# Fitting a helical minibinder to a fungal SET domain

Exposed aromatic rings offer a binder something to bury, but when charged side chains and backbone groups lie among them, covering the rings can strip polar atoms of water without giving them new partners. That is the problem at this site on a SET domain-containing protein from Rhizophagus irregularis.

Target sequence: MPNPNVRIKKLPDDHPVYPGYGLFANKDLKKFNLVVCYTGKVTKREIGGEEGSDYVLGFGDEFCIDGYRQGSEGRFINDYRGILQKPNCIFHEFIDIQTGEIKMGVWVCSGTEKIKKGQEIMVSYGKSFWNSRGLLRS

Starting binder: RLYPLMSFRYMFASVSQYFQLGDKEKALDAANQLLEQLEEYDDEDSEEVQEMRKNVKELMEDIKAEQ

Computed backbone of the complex, before any changes:
Amino acid sequence: MPNPNVRIKKLPDDHPVYPGYGLFANKDLKKFNLVVCYTGKVTKREIGGEEGSDYVLGFGDEFCIDGYRQGSEGRFINDYRGILQKPNCIFHEFIDIQTGEIKMGVWVCSGTEKIKKGQEIMVSYGKSFWNSRGLLRS
Amino acid sequence: RLYPLMSFRYMFASVSQYFQLGDKEKALDAANQLLEQLEEYDDEDSEEVQEMRKNVKELMEDIKAEQ
Repeated sequence: MPNPNVRIKKLPDDHPVYPGYGLFANKDLKKFNLVVCYTGKVTKREIGGEEGSDYVLGFGDEFCIDGYRQGSEGRFINDYRGILQKPNCIFHEFIDIQTGEIKMGVWVCSGTEKIKKGQEIMVSYGKSFWNSRGLLRS
Repeated sequence: RLYPLMSFRYMFASVSQYFQLGDKEKALDAANQLLEQLEEYDDEDSEEVQEMRKNVKELMEDIKAEQ
């Protein structure tokens, strides 16, 4: 079932990630809201993600989560640089109160009062993620 | 027992989840428990603890304002 908070959209040609996709708010999202979970294959950090994956996040001290094959909406989130002055969302591990499982969530930052419907969900990635996106555009 | 700022973040995330699910009573209960733990924390003057306390109170005001 698609997450009602977000929608994947093809990017316009004036977007730094063009041609590509981004993740956009599908309703107004308030400060501190859980927007979407970052899904994927969880492995130990020493094993890492699949070769060539650009979708690997740290997950606790000993694990990582790779959204390359098993990812959903969260893997379409673009870096804020060149588009916004600051990210409006952040990745943060949390305990899902409904299942008791530890998950990676995308959360509206404390510095963002609201993300309006139709606005892009944007985070701050490390330099290695941005370089991979730049290479893919090239 | 260690109560790093990371465990406070987990507790804060629970408040947000209860609120988004519409369980105002559980959200407020979780928020009050977090405030109590923040007040009992040895390094109450830390900027991170002070910011978390501010954020919890702000979220509580939002929860109370919802019908």

The 67-residue binder lays helix 1 across the target's strand residues Glu93 to Ile95 and Trp107, while helices 1 and 3 both meet its loop residue Phe32. All structures and binding outcomes here are computed, not measured. Each step mutates the baseline, the best design so far. Residues belong to the binder unless marked as the target's.

## Step 1: Tyr10Asp, Tyr18Phe, Leu59Phe

In helix 1, Tyr10 lies against target Glu93, Phe94 and Ile95, and Tyr18 against target Ile97. Leu59, in helix 3, meets target Phe32.

The variant ranks far lower. Phe18 keeps its contact, but Asp10 only grazes the strand and Phe59 leaves the target. Lost packing and a carboxylate near target Glu93 are plausible causes.

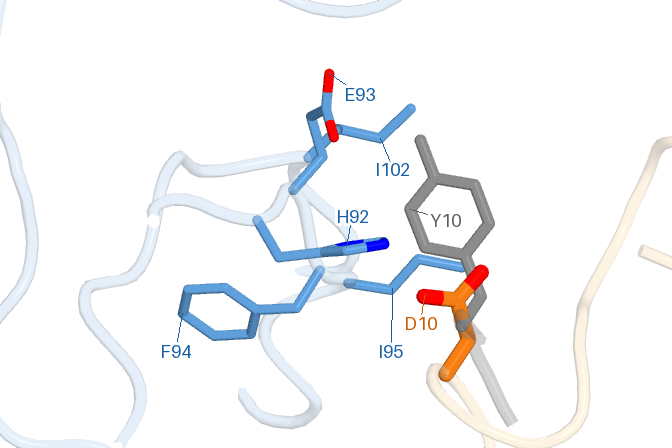
Tyr10Asp beside target Glu93, Phe94 and Ile95, with the old side chain gray, the new one orange and target residues blue. Each close-up shows one of several predicted models, with close polar atoms joined by dashes; the text follows the consensus of the predictions, so the two can differ.

## Step 2: Met6Arg, Ala13Tyr, Ser14Ala

All three sit in helix 1. Met6 has no lasting contact, Ala13 touches target Trp107, and Ser14 brushes target Ile97.

This design ranks higher and becomes the baseline. Tyr13 spans target His92, Phe94 and Trp107, Arg6 forms a salt bridge with target Asp61, and Ala14 still just brushes. The ring probably covers aromatic surface that a methyl group cannot reach, though the salt bridge may contribute too.

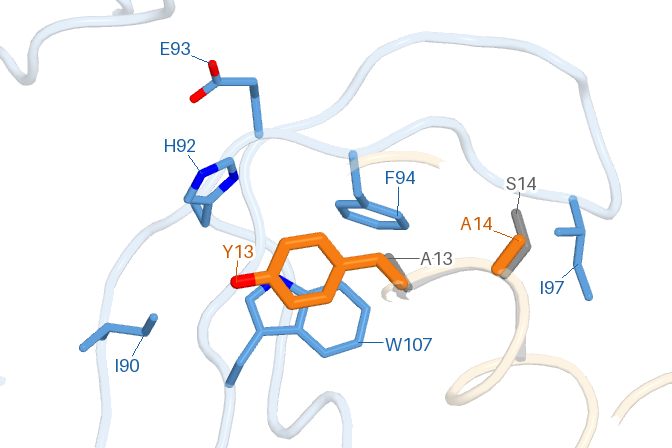
Ala13Tyr and Ser14Ala with target His92, Phe94, Ile97 and Trp107.

## Step 3: Tyr13His, Glu25Asp, Gln50Arg, Glu58Asp

Tyr13 occupies that aromatic patch, and Glu58 in helix 3 pairs with target Lys31 near the like-charged target Glu113. Glu25 and Gln50 make no steady contact.

The ranking holds level, so the baseline stays. His13 keeps tyrosine's partners, suggesting that a smaller ring can serve. Asp58 retains the salt bridge, and Arg9 gains one with target Glu93.

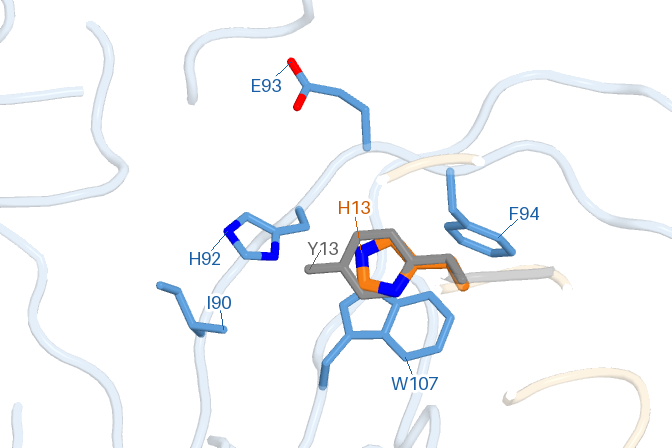
Tyr13His among target His92, Phe94 and Trp107.

## Step 4: Leu5Val, Glu58Asp, Glu66Asp

Leu5 in helix 1 and Glu66 in the tail sit off the interface, while Glu58 bridges to target Lys31.

The result is effectively a tie. Asp66 skims target Lys30, and Asp58 preserves the charge pair, which apparently tolerates a shorter side chain.

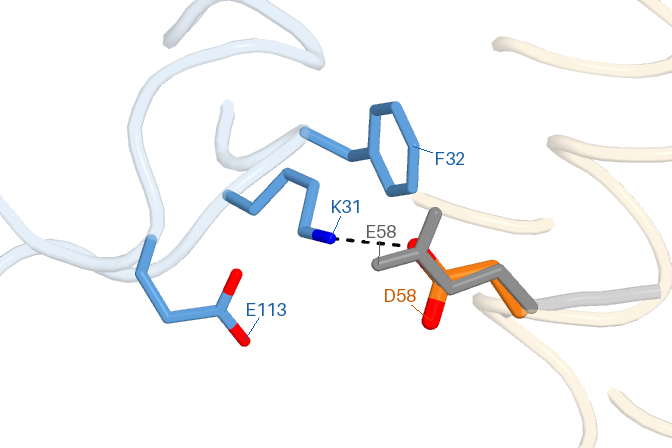
Glu58Asp near target Lys31, Phe32 and Glu113.

## Step 5: Arg9Glu, Leu21Ala, Glu58Asp

In helix 1, Arg9 rests on target His92 and Leu21 on target Ile97 and Gln98. Glu58 pairs with target Lys31.

The variant ranks alongside the baseline. Glu9 hydrogen-bonds to target His92, Arg6 picks up target Glu93, and Asp58 keeps its bridge. Ala21 loses contact, so leucine's packing is either dispensable or offset by these gains.

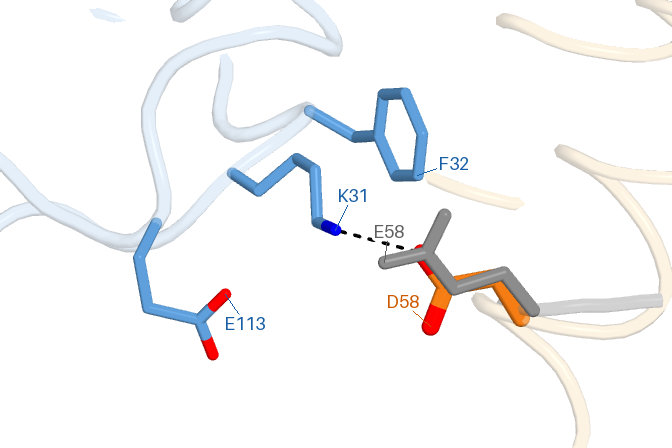
Glu58Asp with target Lys31, Phe32 and Glu113.

## Step 6: Phe12Tyr, Ala14Val, Gln20Leu, Asn55Phe

Phe12 and Asn55 flank target Phe32, and Ala14 brushes target Ile97. Gln20, in helix 1, contacts target Asn33 and hydrogen-bonds to the backbone of target Leu34.

This combination ranks much lower. Tyr12 and Phe55 still meet target Phe32, Phe55 adds target Ser110, and Val14 presses on target Ile97. Leu20, however, cannot make the hydrogen bond, a loss that the extra nonpolar contact may fail to repay.

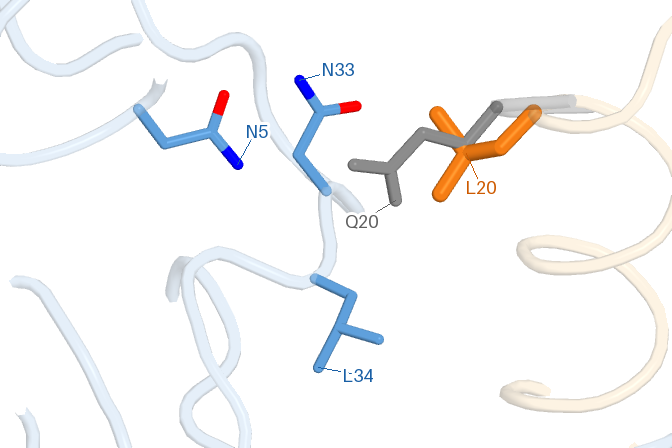
Gln20Leu beside target Asn33 and Leu34.

## Step 7: Tyr13Gly, Gln17Ile, Glu58Asp

Tyr13 covers the aromatic patch and Glu58 pairs with target Lys31. Gln17, mid-helix 1, hydrogen-bonds to the backbone of target Ile95 and Ile97.

The design ranks far lower, and no reliable binding arrangement emerges. Glycine removes the ring and tends to weaken helices, while isoleucine has no amide to offer the backbone. Either could be responsible.

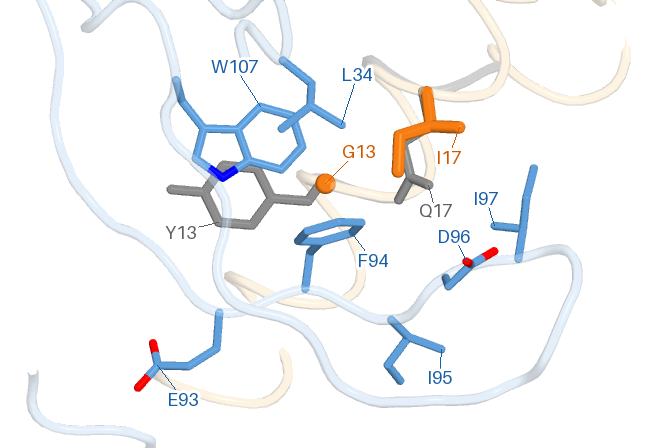
Gln17Ile and Tyr13Gly with target Phe94, Ile95, Ile97 and Trp107.

## Step 8: Arg6Gln, Tyr10Ser, Tyr13Trp, Leu59Ala

Arg6 pairs with target Asp61, the tyrosines cover the target's strands, and Leu59 touches target Phe32.

The ranking falls steeply, and the binder's placement is too uncertain to read contacts. Losing a charge and shrinking two packing residues could explain this, so tryptophan itself cannot be judged.

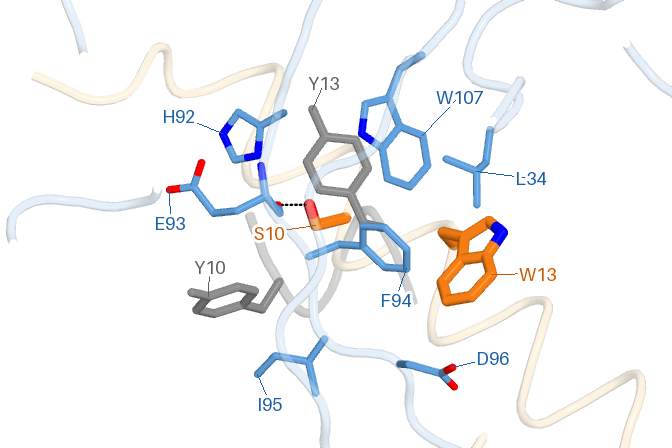
Tyr13Trp and Tyr10Ser near target His92, Glu93, Phe94 and Trp107.

## Step 9: Leu5Thr, Arg9Gln, Ser46Glu, Glu58Asp

Leu5 and the loop residue Ser46 lack steady contacts. Arg9 meets target His92, and Glu58 target Lys31.

The ranking barely moves. Gln9 stays against the histidine, and Asp58 keeps its bridge while touching target Phe32, so the interface is largely conserved.

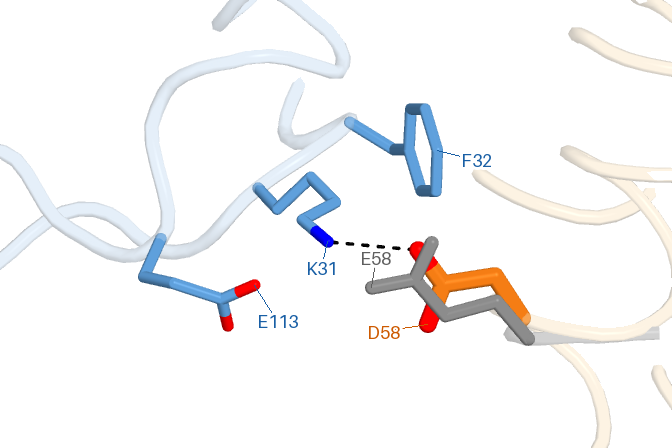
Glu58Asp beside target Lys31, Phe32 and Glu113.

## Step 10: Arg9Gln, Ala31Gly, Glu58Asp, Asp62Ile

Arg9 and Glu58 again start on target His92 and Lys31. Neither Ala31 in helix 2 nor Asp62 in helix 3 holds the target.

The variant ranks higher, and all four mutations enter the baseline. Ile62 and Asp58 contact target Phe32, Asp58 keeps its bridge, and Gln9 hydrogen-bonds to target His92. Since Gln9 and Asp58 brought no gain in step 9, nonpolar cover from Ile62 is the likeliest cause, although it is not separated from Gly31.

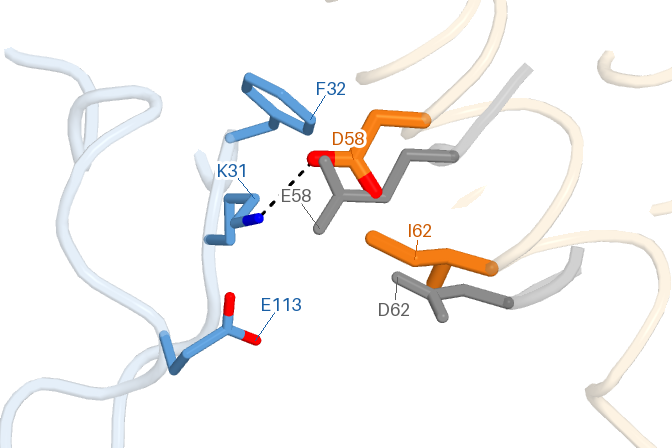
Glu58Asp and Asp62Ile with target Lys31, Phe32 and Glu113.

## Step 11: Tyr13Asn, Glu47Pro, Asn55Asp, Asp58Glu

Tyr13 sits on the aromatic patch. In helix 3, Glu47 is free, Asn55 and Asp58 touch target Phe32, and Asp58 pairs with target Lys31.

This set ranks lower. Asp55 and Glu58 retain those contacts. Asn13 hydrogen-bonds to the backbone of target Glu93 but leaves target His92, to which Gln9 also loses its bond. A small amide probably replaces the ring poorly.

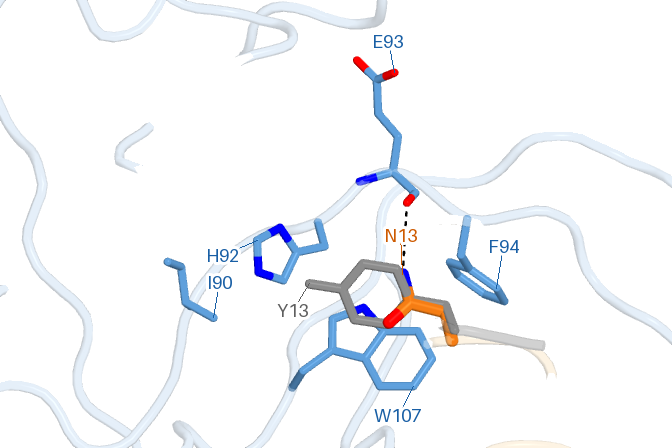
Tyr13Asn among target His92, Glu93, Phe94 and Trp107.

## Step 12: Glu40Asp, Lys57Leu, Glu66Asp

Glu40 in helix 2, Lys57 in helix 3 and Glu66 all lie clear of the target.

No real change in rank follows. Asp66 grazes target Lys30, Arg6 reaches target Glu93 and Ile62 meets target Lys31, apparently to little effect.

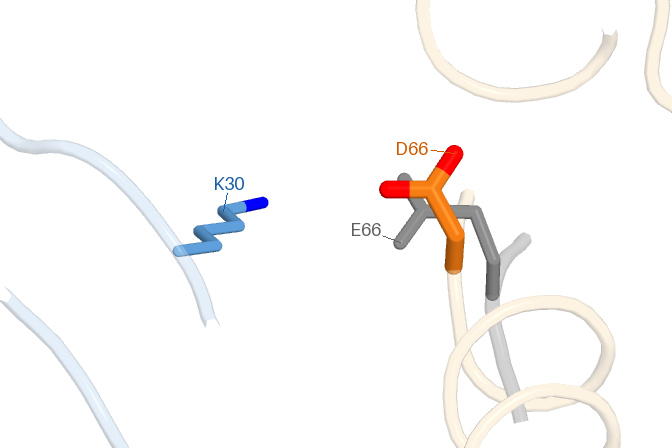
Glu66Asp near target Lys30.

## Step 13: Leu38Ile, Glu47Pro, Glu66Asp

Leu38 in helix 2, Glu47 and Glu66 have no stable target partners.

The design ties with the baseline. The replacements also stay off the interface, which probably explains the tie, although Arg6 and Ile62 gain the same contacts as in step 12.

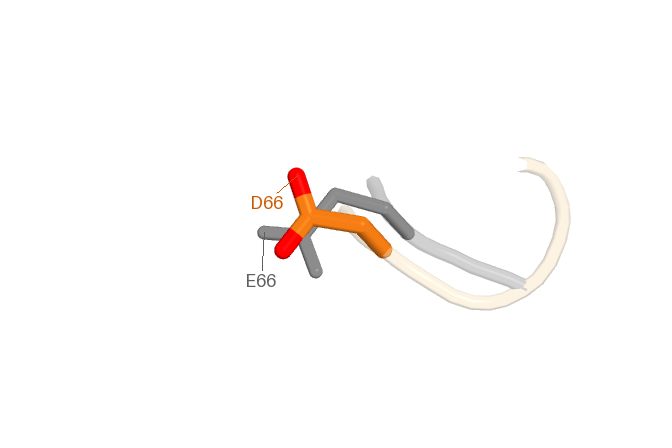
Glu66Asp, with no target residue close enough to draw.

## Step 14: Gln9Arg, Tyr13Ser, Asp58Glu

Gln9 and Tyr13 share target His92, and Asp58 bridges to target Lys31.

The variant ranks lower. Arg9 disengages, Ser13 reaches only target Trp107, and Glu58 keeps the bridge but nears target Glu113. Uncovering the aromatic patch likely matters, though the two reversions may share the cost.

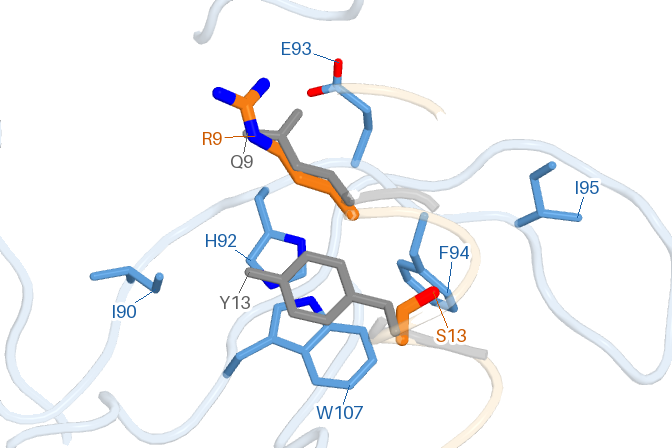
Tyr13Ser and Gln9Arg with target His92, Phe94 and Trp107.

## Step 15: Gln9Lys, Ser16Thr, Asn55Thr, Leu59Asp

Gln9 hydrogen-bonds to target His92. Ser16 in helix 1 bonds to the backbone of target Phe32, which Asn55 and Leu59 also touch.

Together these rank far lower. Lys9 and Thr16 keep contact but lose the hydrogen bonds, Thr55 withdraws, and Asp58 loses its bridge and packing. Asp59 puts charge against the target's phenyl ring, where shedding water is probably costly.

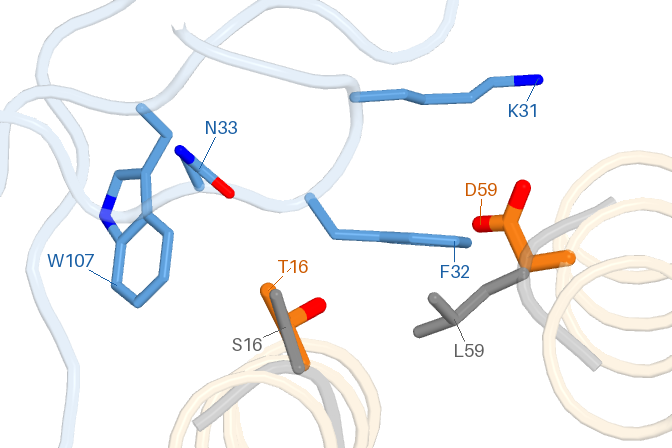
Ser16Thr and Leu59Asp near target Lys31, Phe32 and Trp107.

## Step 16: Gln9Thr, Tyr13Gln, Ser16His, Asp58Tyr

Gln9 and Tyr13 engage target His92, Ser16 bonds to the backbone of target Phe32, and Asp58 pairs with target Lys31.

The design ranks much lower. Gln13 hydrogen-bonds to target His92 and the Glu93 backbone, His16 to target Asn33, and Tyr58 to target Glu113. These seemingly cannot replace the ring at 13, the salt bridge, the original bonds from positions 9 and 16, and Ile62's lost packing.

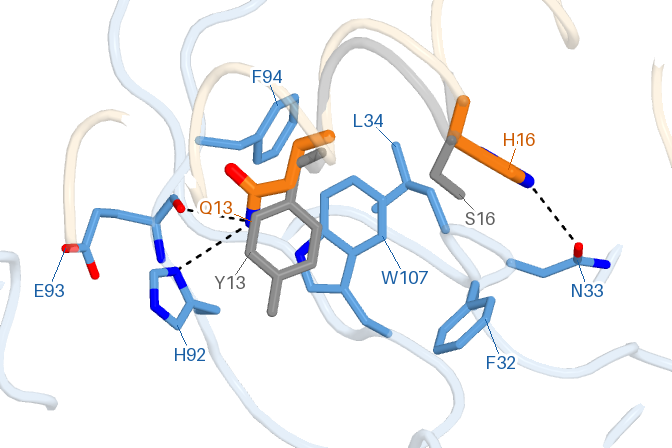
Tyr13Gln and Ser16His with target Phe32, Asn33, His92 and Trp107.

## The resulting design

The best design overall comes from step 10 and carries Met6Arg, Arg9Gln, Ala13Tyr, Ser14Ala, Ala31Gly, Glu58Asp and Asp62Ile. It ranks higher than the start, with a confidently predicted interface.

Final binder: RLYPLRSFQYMFYAVSQYFQLGDKEKALDAGNQLLEQLEEYDDEDSEEVQEMRKNVKDLMEIIKAEQ

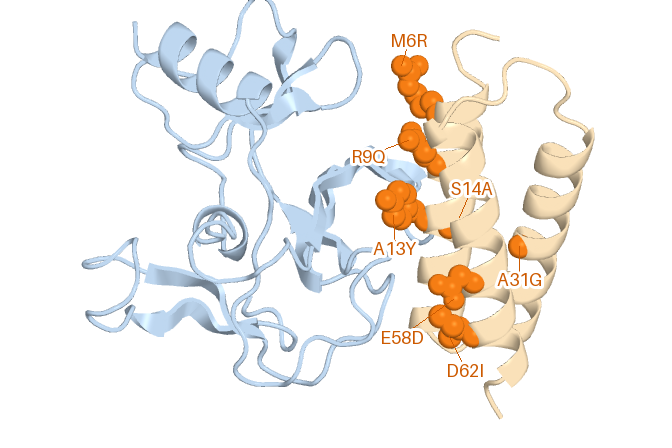
The whole complex, target pale blue and binder pale orange, with side chains that differ from the start as orange spheres.

## What this target wants

The predictions favor rings on the target's strands: Tyr10 along target Glu93 to Ile95, and tyrosine or histidine at 13 over target His92, Phe94 and Trp107. Around target Phe32, they favor nonpolar cover from Phe12, Leu59 and Ile62.

Ser16, Gln17 and Gln20 supply hydrogen bonds to the target's backbone, and every variant replacing one ranks far lower. The preferred charges are an acid at 58 for target Lys31 and Arg6 for target Asp61. Position 9 is more permissive, with glutamine bonding to target His92.

Because mutations always come in groups, individual contributions remain inferences. The predictions argue against losing the rings at 10 and 13, placing acids at 10 or 59, and trading backbone hydrogen bonds for bulk.